Fitting a nanobody to a deazaflavin-dependent oxidoreductase

The site on this actinomycete enzyme, a nitroreductase family deazaflavin-dependent oxidoreductase, posed a problem of mixed chemistry. Helices rich in leucine and valine lay beside arginines and a loop bearing both kinds of charge, so a binder had to cover greasy surface while accommodating polar groups. All structures and binding outcomes here were computed, and none came from an assay.

The target sequence was: MFDGTRARRSPSPMARTRWHPPERFFNAANRLVRPLLRSRLHPLVSGRLMLLTYEGAKSGRTFAIPVAYYRPAPGEVWAFGARTGWMSNFRNRRTVRLRLRGREVRAEATAVEDREEVARLLEELVQRKGPGAIRDPFVGFPRDRHPTHEEAVAAADRVRIARFHLSAKR

The starting nanobody was: QVQLQESGGGLVQAGGSLRLSCAASGSTFIPDIMGWYRQAPGKEREFVAAITSDGIADYADSVKGRFTISRDNAKNTVYLQMNSLKPEDTAVYYCAVFYINGQLRFYWGQGTQVTVSS

Here is the predicted structure of the unmutated complex.
Amino acid sequence: MFDGTRARRSPSPMARTRWHPPERFFNAANRLVRPLLRSRLHPLVSGRLMLLTYEGAKSGRTFAIPVAYYRPAPGEVWAFGARTGWMSNFRNRRTVRLRLRGREVRAEATAVEDREEVARLLEELVQRKGPGAIRDPFVGFPRDRHPTHEEAVAAADRVRIARFHLSAKR
Amino acid sequence: QVQLQESGGGLVQAGGSLRLSCAASGSTFIPDIMGWYRQAPGKEREFVAAITSDGIADYADSVKGRFTISRDNAKNTVYLQMNSLKPEDTAVYYCAVFYINGQLRFYWGQGTQVTVSS
Repeated sequence: MFDGTRARRSPSPMARTRWHPPERFFNAANRLVRPLLRSRLHPLVSGRLMLLTYEGAKSGRTFAIPVAYYRPAPGEVWAFGARTGWMSNFRNRRTVRLRLRGREVRAEATAVEDREEVARLLEELVQRKGPGAIRDPFVGFPRDRHPTHEEAVAAADRVRIARFHLSAKR
Repeated sequence: QVQLQESGGGLVQAGGSLRLSCAASGSTFIPDIMGWYRQAPGKEREFVAAITSDGIADYADSVKGRFTISRDNAKNTVYLQMNSLKPEDTAVYYCAVFYINGQLRFYWGQGTQVTVSS
């Protein structure tokens, strides 16, 4: 059971134990975020969140979720997530739609599930962008220094990386 | 782990004022966005106002000109000054905070009742 959690759910048994009511969480997040995207605050939100639209691998249903993104290189976007949930849809390469900074683009999405590869990618992103570049609380890197290799390996137990390669032409 | 402490709700006559406060604690990051939503009986929760850590604010049309949002980043506290209150402002007001660096995280307060009598 994952988070849209309210603070009053302080005894909340977050990610390690329970499962998300996926439809309910995603609907709540959309209702909360959509007004922000329509407001003068949109540059902050659209600069840090994208809308990921995909079809569920088993259900065939269309899902649209807001996820934070990182741009490690031109034409490439990453998002972090738990091993389960939406990430599991990308064990095999799939085409998705992204709404990034007001533009819709197609992308090929693939999850990186190998623990050592995740750790190396996390270290690489911080090497390129500097300490504090990854603020995801489940990654948990220090803000004022580079992470140690051991910290990156530990983070790779908690997160997976989805890589999105943007279409060069629409 | 993030905790929100709301205060300032209550009963007020139409035309009156209230000031809501909400302090966020339990995170090493300041919230990227703090704001207020409200829910009247039988209605869906709706956006009221939000403010970024840099002070950029916006409002729902229904409260523009009457409500003012502000925040104190040193105290991780957001305020909602509500003037010229109307009976249709009656609702439970929820503080919300958003962390948008990484996976999207948001937290709600318990809500505080605002009741505007005619």

Residues were numbered sequentially along each chain, not by an antibody scheme. At the start, the binder's I33, Y37, F47 and F98 rested on the target's helices, its CDR2 loop met target S39, R40, L41 and L44, and CDR3 reached toward target R48, P66 and D136. A script chose the substitutions, and each mutant was made from the running best, initially this design.

The first mutant carried Y107T, at a CDR3 tyrosine that had no consistent contact with the target. Here the substitution lowered predicted binding. The mutant could not be placed with confidence, and the contacts did not explain the loss.

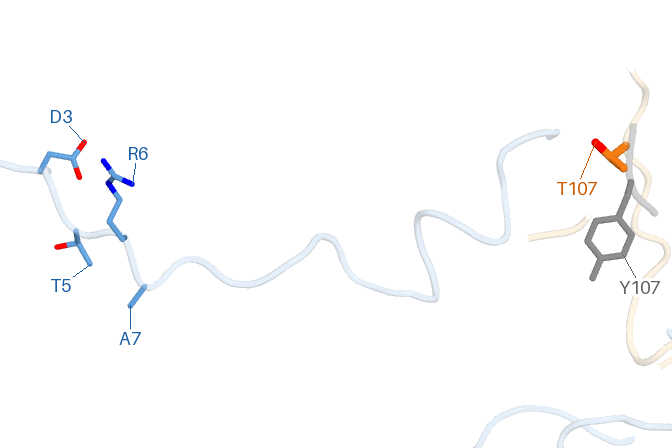
Y107T is shown with target D3, T5, R6 and A7, the old side chain in gray, the new one in orange and the target's residues in blue. Dashes in these pictures mark polar contacts in a single prediction; the discussion ignores those that don't recur across predictions.

The binder was next altered by D32V/D58N/I100E. In CDR1, D32 had formed a salt bridge with target R48. In CDR2, D58 had lain against target S39 and R40, hydrogen bonding to the R40 backbone, while I100 in CDR3 had touched target L44, R48 and L49. The predicted grip was loosened, and no reliable pose emerged. Removing a salt bridge and putting a charge among leucines were both plausible costs.

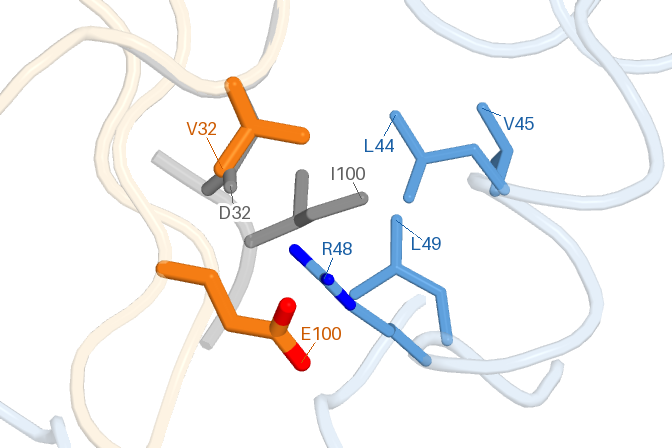
I100E and D32V are laid onto the earlier design's pose beside target L44, V45, R48 and L49.

N101D/Q103H/L104Y changed the middle of CDR3. N101 had hydrogen bonded to target R48, touched R135 and paired backbones with D136. Q103 had grazed target D136, and L104 had rested on target L49 and P66. These substitutions left the modelled hold looser than that of the running best. The pose was uncertain, though an aspartate so near target D136 might have been repelled.

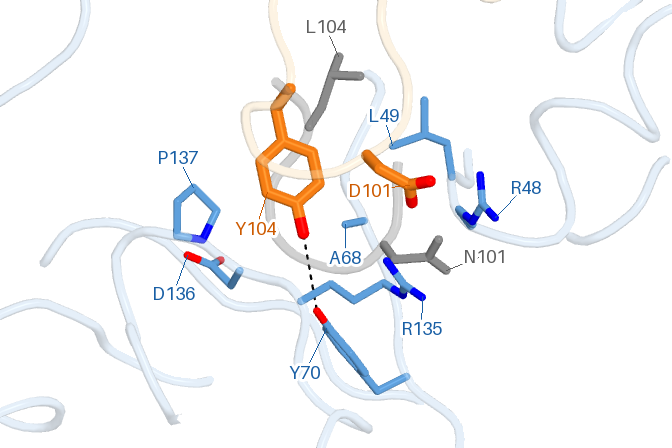
L104Y and N101D appear with target R48, L49, A68, Y70, R135, D136 and P137.

N101G/R105T/F106Y replaced the same asparagine, along with R105, which had leaned on target F138, and F106, which had covered target F25, A29 and L32. Put simply, the trio was predicted to make the binder stick more tightly, and it became the running best. The pose shifted, with G101 pairing backbones with target A68 and the binder's G102 hydrogen bonding through its backbone to target D136. T105 only brushed target R18, Y106 stayed on L32, and the binder's L104 left target L49. Glycine may have let the loop bend into a better fit, but no substitution was tested separately.

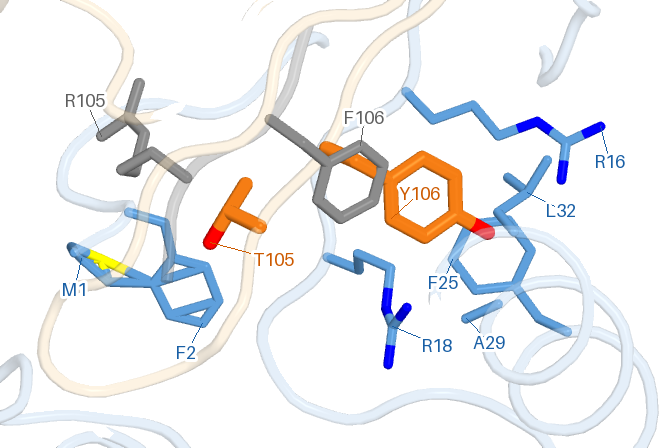
F106Y and R105T are shown with target M1, F2, R16, R18, F25, A29 and L32.

In I33K/D54P, the CDR1 isoleucine had nestled against target L36, L41 and L44, whereas the CDR2 aspartate had scarcely reached target R135. This mutant was expected to bind far less tightly than the running best. It had no dependable pose. Burying a lysine among leucines was a likely penalty, and proline might also have strained CDR2.

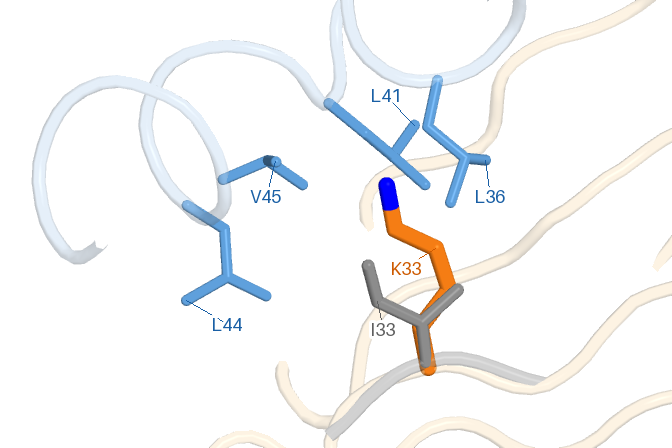
I33K is overlaid on the earlier design's pose near target L36, L41, L44 and V45.

T52S/A57S/I100Y touched two loops. In CDR2, T52 had sat on target L41 and L44, and the backbone of A57 had hydrogen bonded to target R40. I100 had contacted target L44, R48 and L49, with a backbone hydrogen bond to R48. Against the target, the mutant performed far worse in the predictions, and its position was unresolved. Serine may have offered the leucines too little nonpolar surface, or tyrosine may have been too bulky.

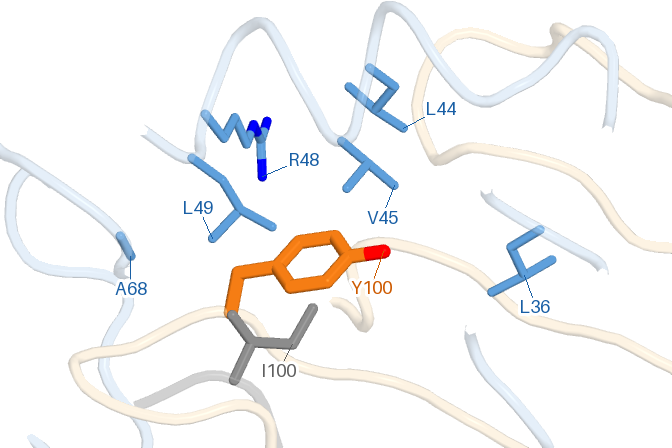
I100Y appears with target L36, L44, V45, R48, L49 and A68.

A50S added a hydroxyl to a CDR2 alanine that had only skimmed target L36 and L41. Here the substitution sharply lowered predicted binding, leaving no trustworthy pose. Because it stood alone, the loss belonged to this position. A hydroxyl beside those leucines would probably have shed its water without finding a partner.

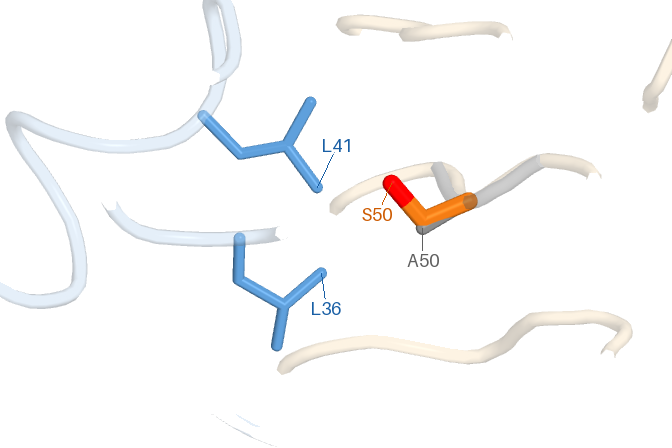
A50S is laid onto the earlier design's pose beside target L36 and L41.

The binder was then altered by D58S/Y106L/Y107E. D58 had still held target S39 and R40, Y106 had rested on target L32, and Y107 had by now settled against target R16 and T17. The computed grip was loosened, and the mutant could not be positioned reliably. Shortening D58 or losing either aromatic ring could have been responsible.

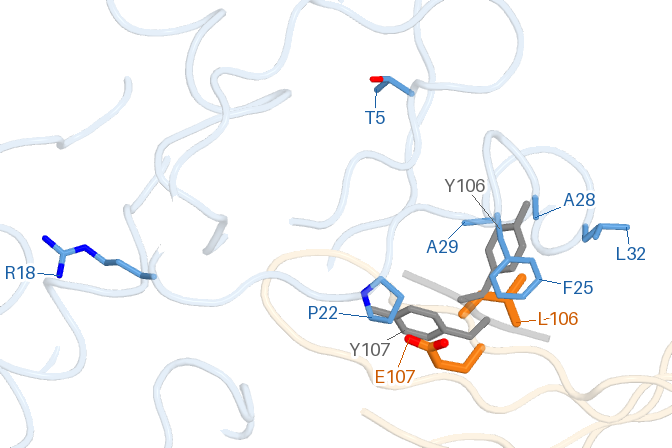
Y106L and Y107E are shown with target T5, R18, P22, F25, A28, A29 and L32.

D32Y/F98L/L104W replaced the aspartate bridged to target R48 and two CDR3 residues, F98 on target L36 and L104 on target V33. The set left the predicted hold far looser than that of the running best. With no credible pose, the cause stayed open, although tyrosine gave up the charge pairing and tryptophan may have crowded the helix.

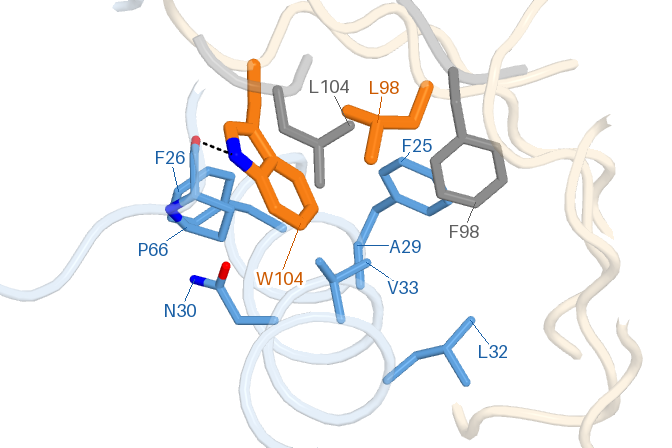
L104W and F98L appear with target F25, F26, A29, N30, L32, V33 and P66.

I100L/L104F kept both CDR3 positions hydrophobic. I100 had lain against target L44, R48 and L49, and L104 against target V33. Put simply, the pair made the modelled binder stick more tightly, and it became the running best. In a shifted pose, L100 added target V45 to those neighbours, while F104 spanned target V33, L49 and P66 and paired backbones with P66. The binder's G101 gained a backbone hydrogen bond to target Y70, and G102 lost its bond to D136. Together the new side chains seemed to fill the nonpolar space between helix and strand more fully.

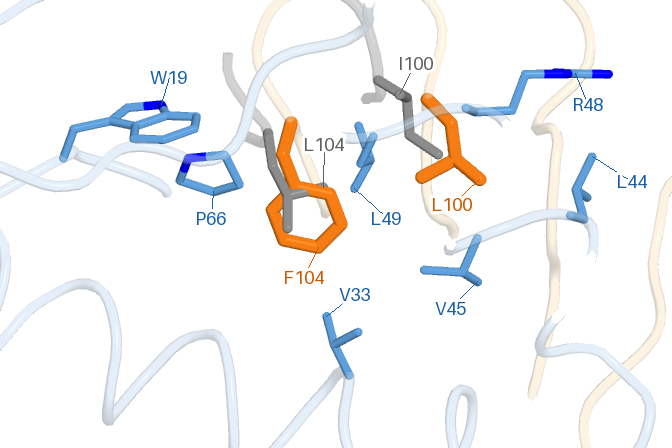
I100L and L104F are shown with target W19, V33, L44, V45, R48, L49 and P66.

I51F/D58E/L100F enlarged three side chains. I51 in CDR2 had just grazed target L41, D58 had held target S39 and R40, and L100 had fitted against target L44, V45, R48 and L49. This mutant was predicted to bind far less tightly than the running best, and no convincing pose was found. As with tyrosine earlier, a ring at position 100 may have been too large, though in both cases other substitutions came with it.

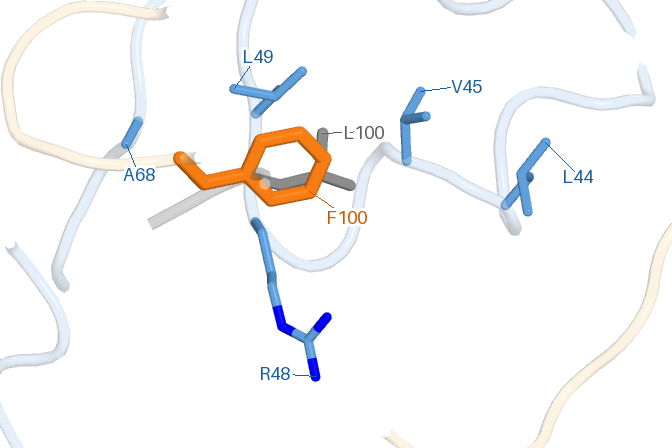
L100F appears with target L44, V45, R48, L49 and A68.

Q103S shortened a CDR3 glutamine that had made only glancing contact with target I65, P66, V67 and W86. Against the target, the mutant performed better in the predictions and became the running best. The pose shifted, and S103 tucked against target F80, hydrogen bonding to D136 through both backbone and side chain. The binder's V2 and Y99 came onto target P137. G102 took over the bond to target Y70 from G101 and lost a backbone pairing with A68. The small hydroxyl side chain probably let the loop approach the aspartate closely.

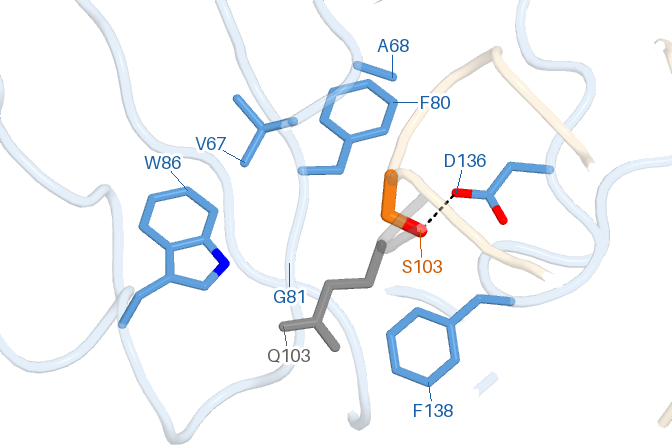
Q103S is shown with target V67, A68, F80, G81, W86, D136 and F138.

In T28I/F29Y/F98I, CDR1 residue T28 had brushed target F141 and R143, its neighbour F29 had leaned on target R135 and R143, and F98 had touched target L36. Here the substitutions raised predicted binding, giving a new running best. I28 lay on target R143, and I98 on L32. Y29 contacted target R135, D136 and R143 and hydrogen bonded to the backbone of F141 and P142, which suggested that its hydroxyl anchored the ring. The binder's D32 traded target R48 for R135, G101 paired backbones with R135, and G102 released Y70.

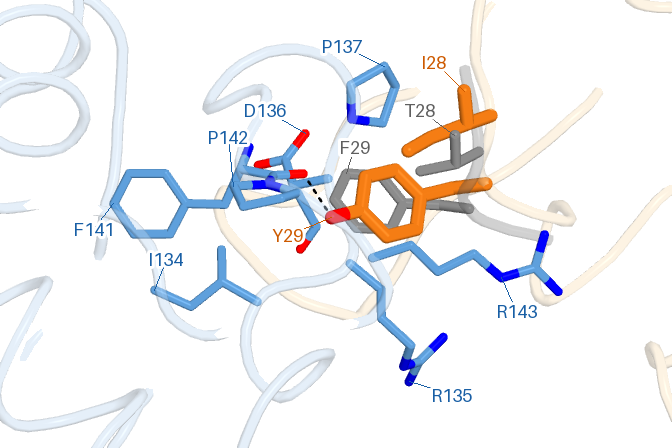
F29Y and T28I appear with target I134, R135, D136, P137, F141, P142 and R143.

The binder was altered by Y29F/F104L, restoring two original residues. Y29 had been bonded to the target's loop backbone, and F104 had come to cover target L32, V33, L49, P66, V67 and A68. The predicted grip was greatly loosened. F29 moved onto target P137 and F138, while L104 merely skimmed A29, V33 and P66. The binder's D32 returned to target R48, and V2 and I28 lost their contacts. The hydroxyl and the larger side chain at 104 may both have mattered, but their shares could not be separated.

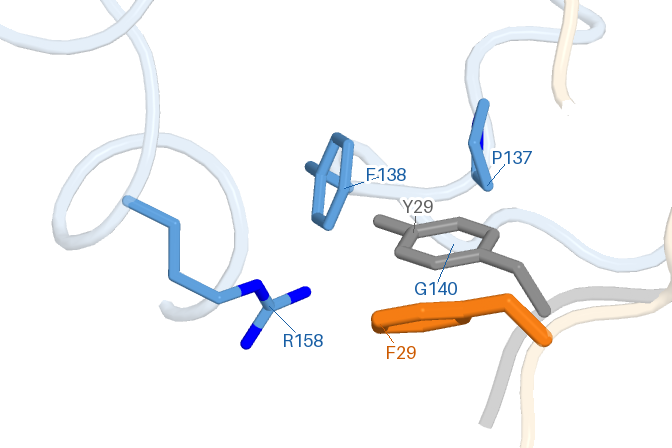
Y29F is shown with the old binder laid onto the new pose, near target P137, F138, G140 and R158.

Y29N/D32Q replaced that same tyrosine and the aspartate bridged to target R135. The pair left the computed hold far looser than that of the running best. The pose shifted, N29 found no lasting contact, and Q32 hardly reached target L44. The binder's V2 and I28 again came away, and I33 left target L41. Asparagine presumably lacked the tyrosine's reach, and neutral glutamine could not form a salt bridge.

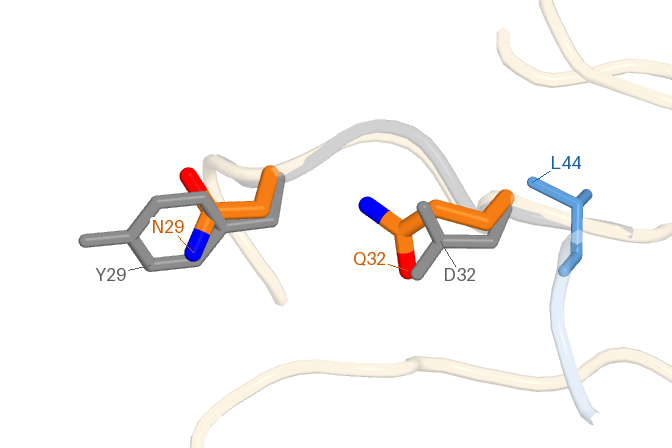
Y29N and D32Q are shown near target L44, with the old binder laid onto the new pose.

In I51Y/S103D/Y107Q, I51 and Y107 had lightly touched target L41 and P137 respectively, while S103 had sat on target F80 and bonded to D136. Put simply, the set was predicted to make the binder stick far less tightly. In a shifted pose, Y51 and Q107 had no stable contacts, and D103 hydrogen bonded to target W86 instead. The binder's V2 and I28 lost their partners, and Y29 left target R135. Repulsion between D103 and target D136 was a plausible contributor.

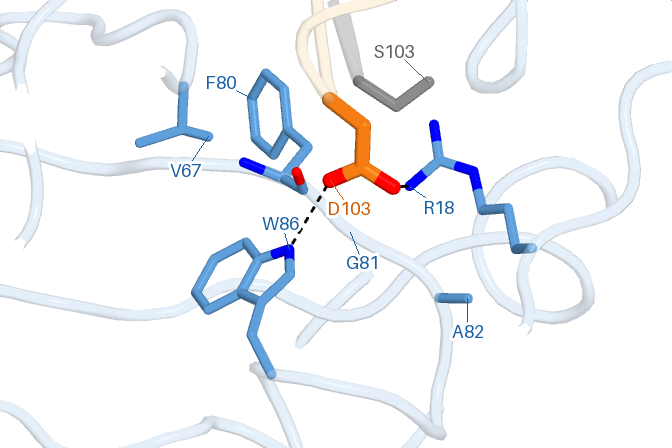
S103D appears with target R18, V67, F80, G81, A82 and W86, the old binder laid onto the new pose.

The best design overall therefore carried T28I/F29Y/F98I/I100L/N101G/Q103S/L104F/R105T/F106Y. It was predicted to bind far better than the start, with a confidently modelled interface.

Its sequence was: QVQLQESGGGLVQAGGSLRLSCAASGSIYIPDIMGWYRQAPGKEREFVAAITSDGIADYADSVKGRFTISRDNAKNTVYLQMNSLKPEDTAVYYCAVIYLGGSFTYYWGQGTQVTVSS

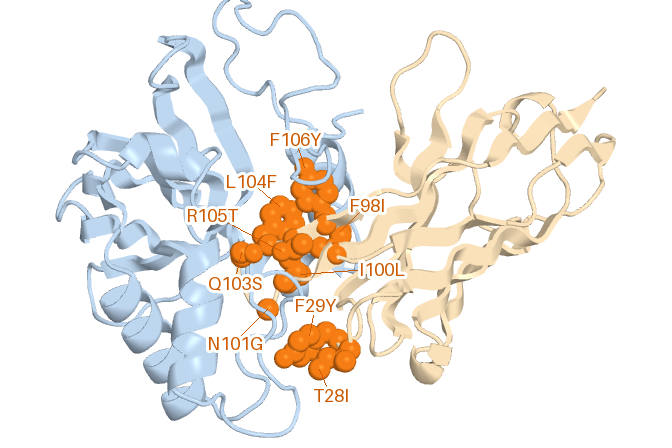
The whole final complex is shown with the target in pale blue, the binder in pale orange and the side chains that differ from the start as orange spheres.

On the target's helices, the predictions favored nonpolar side chains of fitting size: binder I33 against target L36, L41 and L44, I98 against L32, L100 against L44 and L49, and F104 spanning from V33 to the P66 strand. The binder's Y37, F47, Y106 and W108 added aromatic cover, while A57 and D58 held target R40. Along the target loop from R135 to R143, they favored well-placed polar groups: tyrosine at binder position 29 to reach the backbone, aspartate at 32 for R135, and small residues in CDR3, with G101 pairing with R135 and S103 and T105 bonding to D136.

The clearest changes to avoid were serine at binder position 50 and threonine at 107, each unfavorable on its own. Less certainly, because the substitutions came in groups, the predictions argued against charge at 33 or 100, rings at 100, replacing D32 or D58, and an acidic side chain near target D136.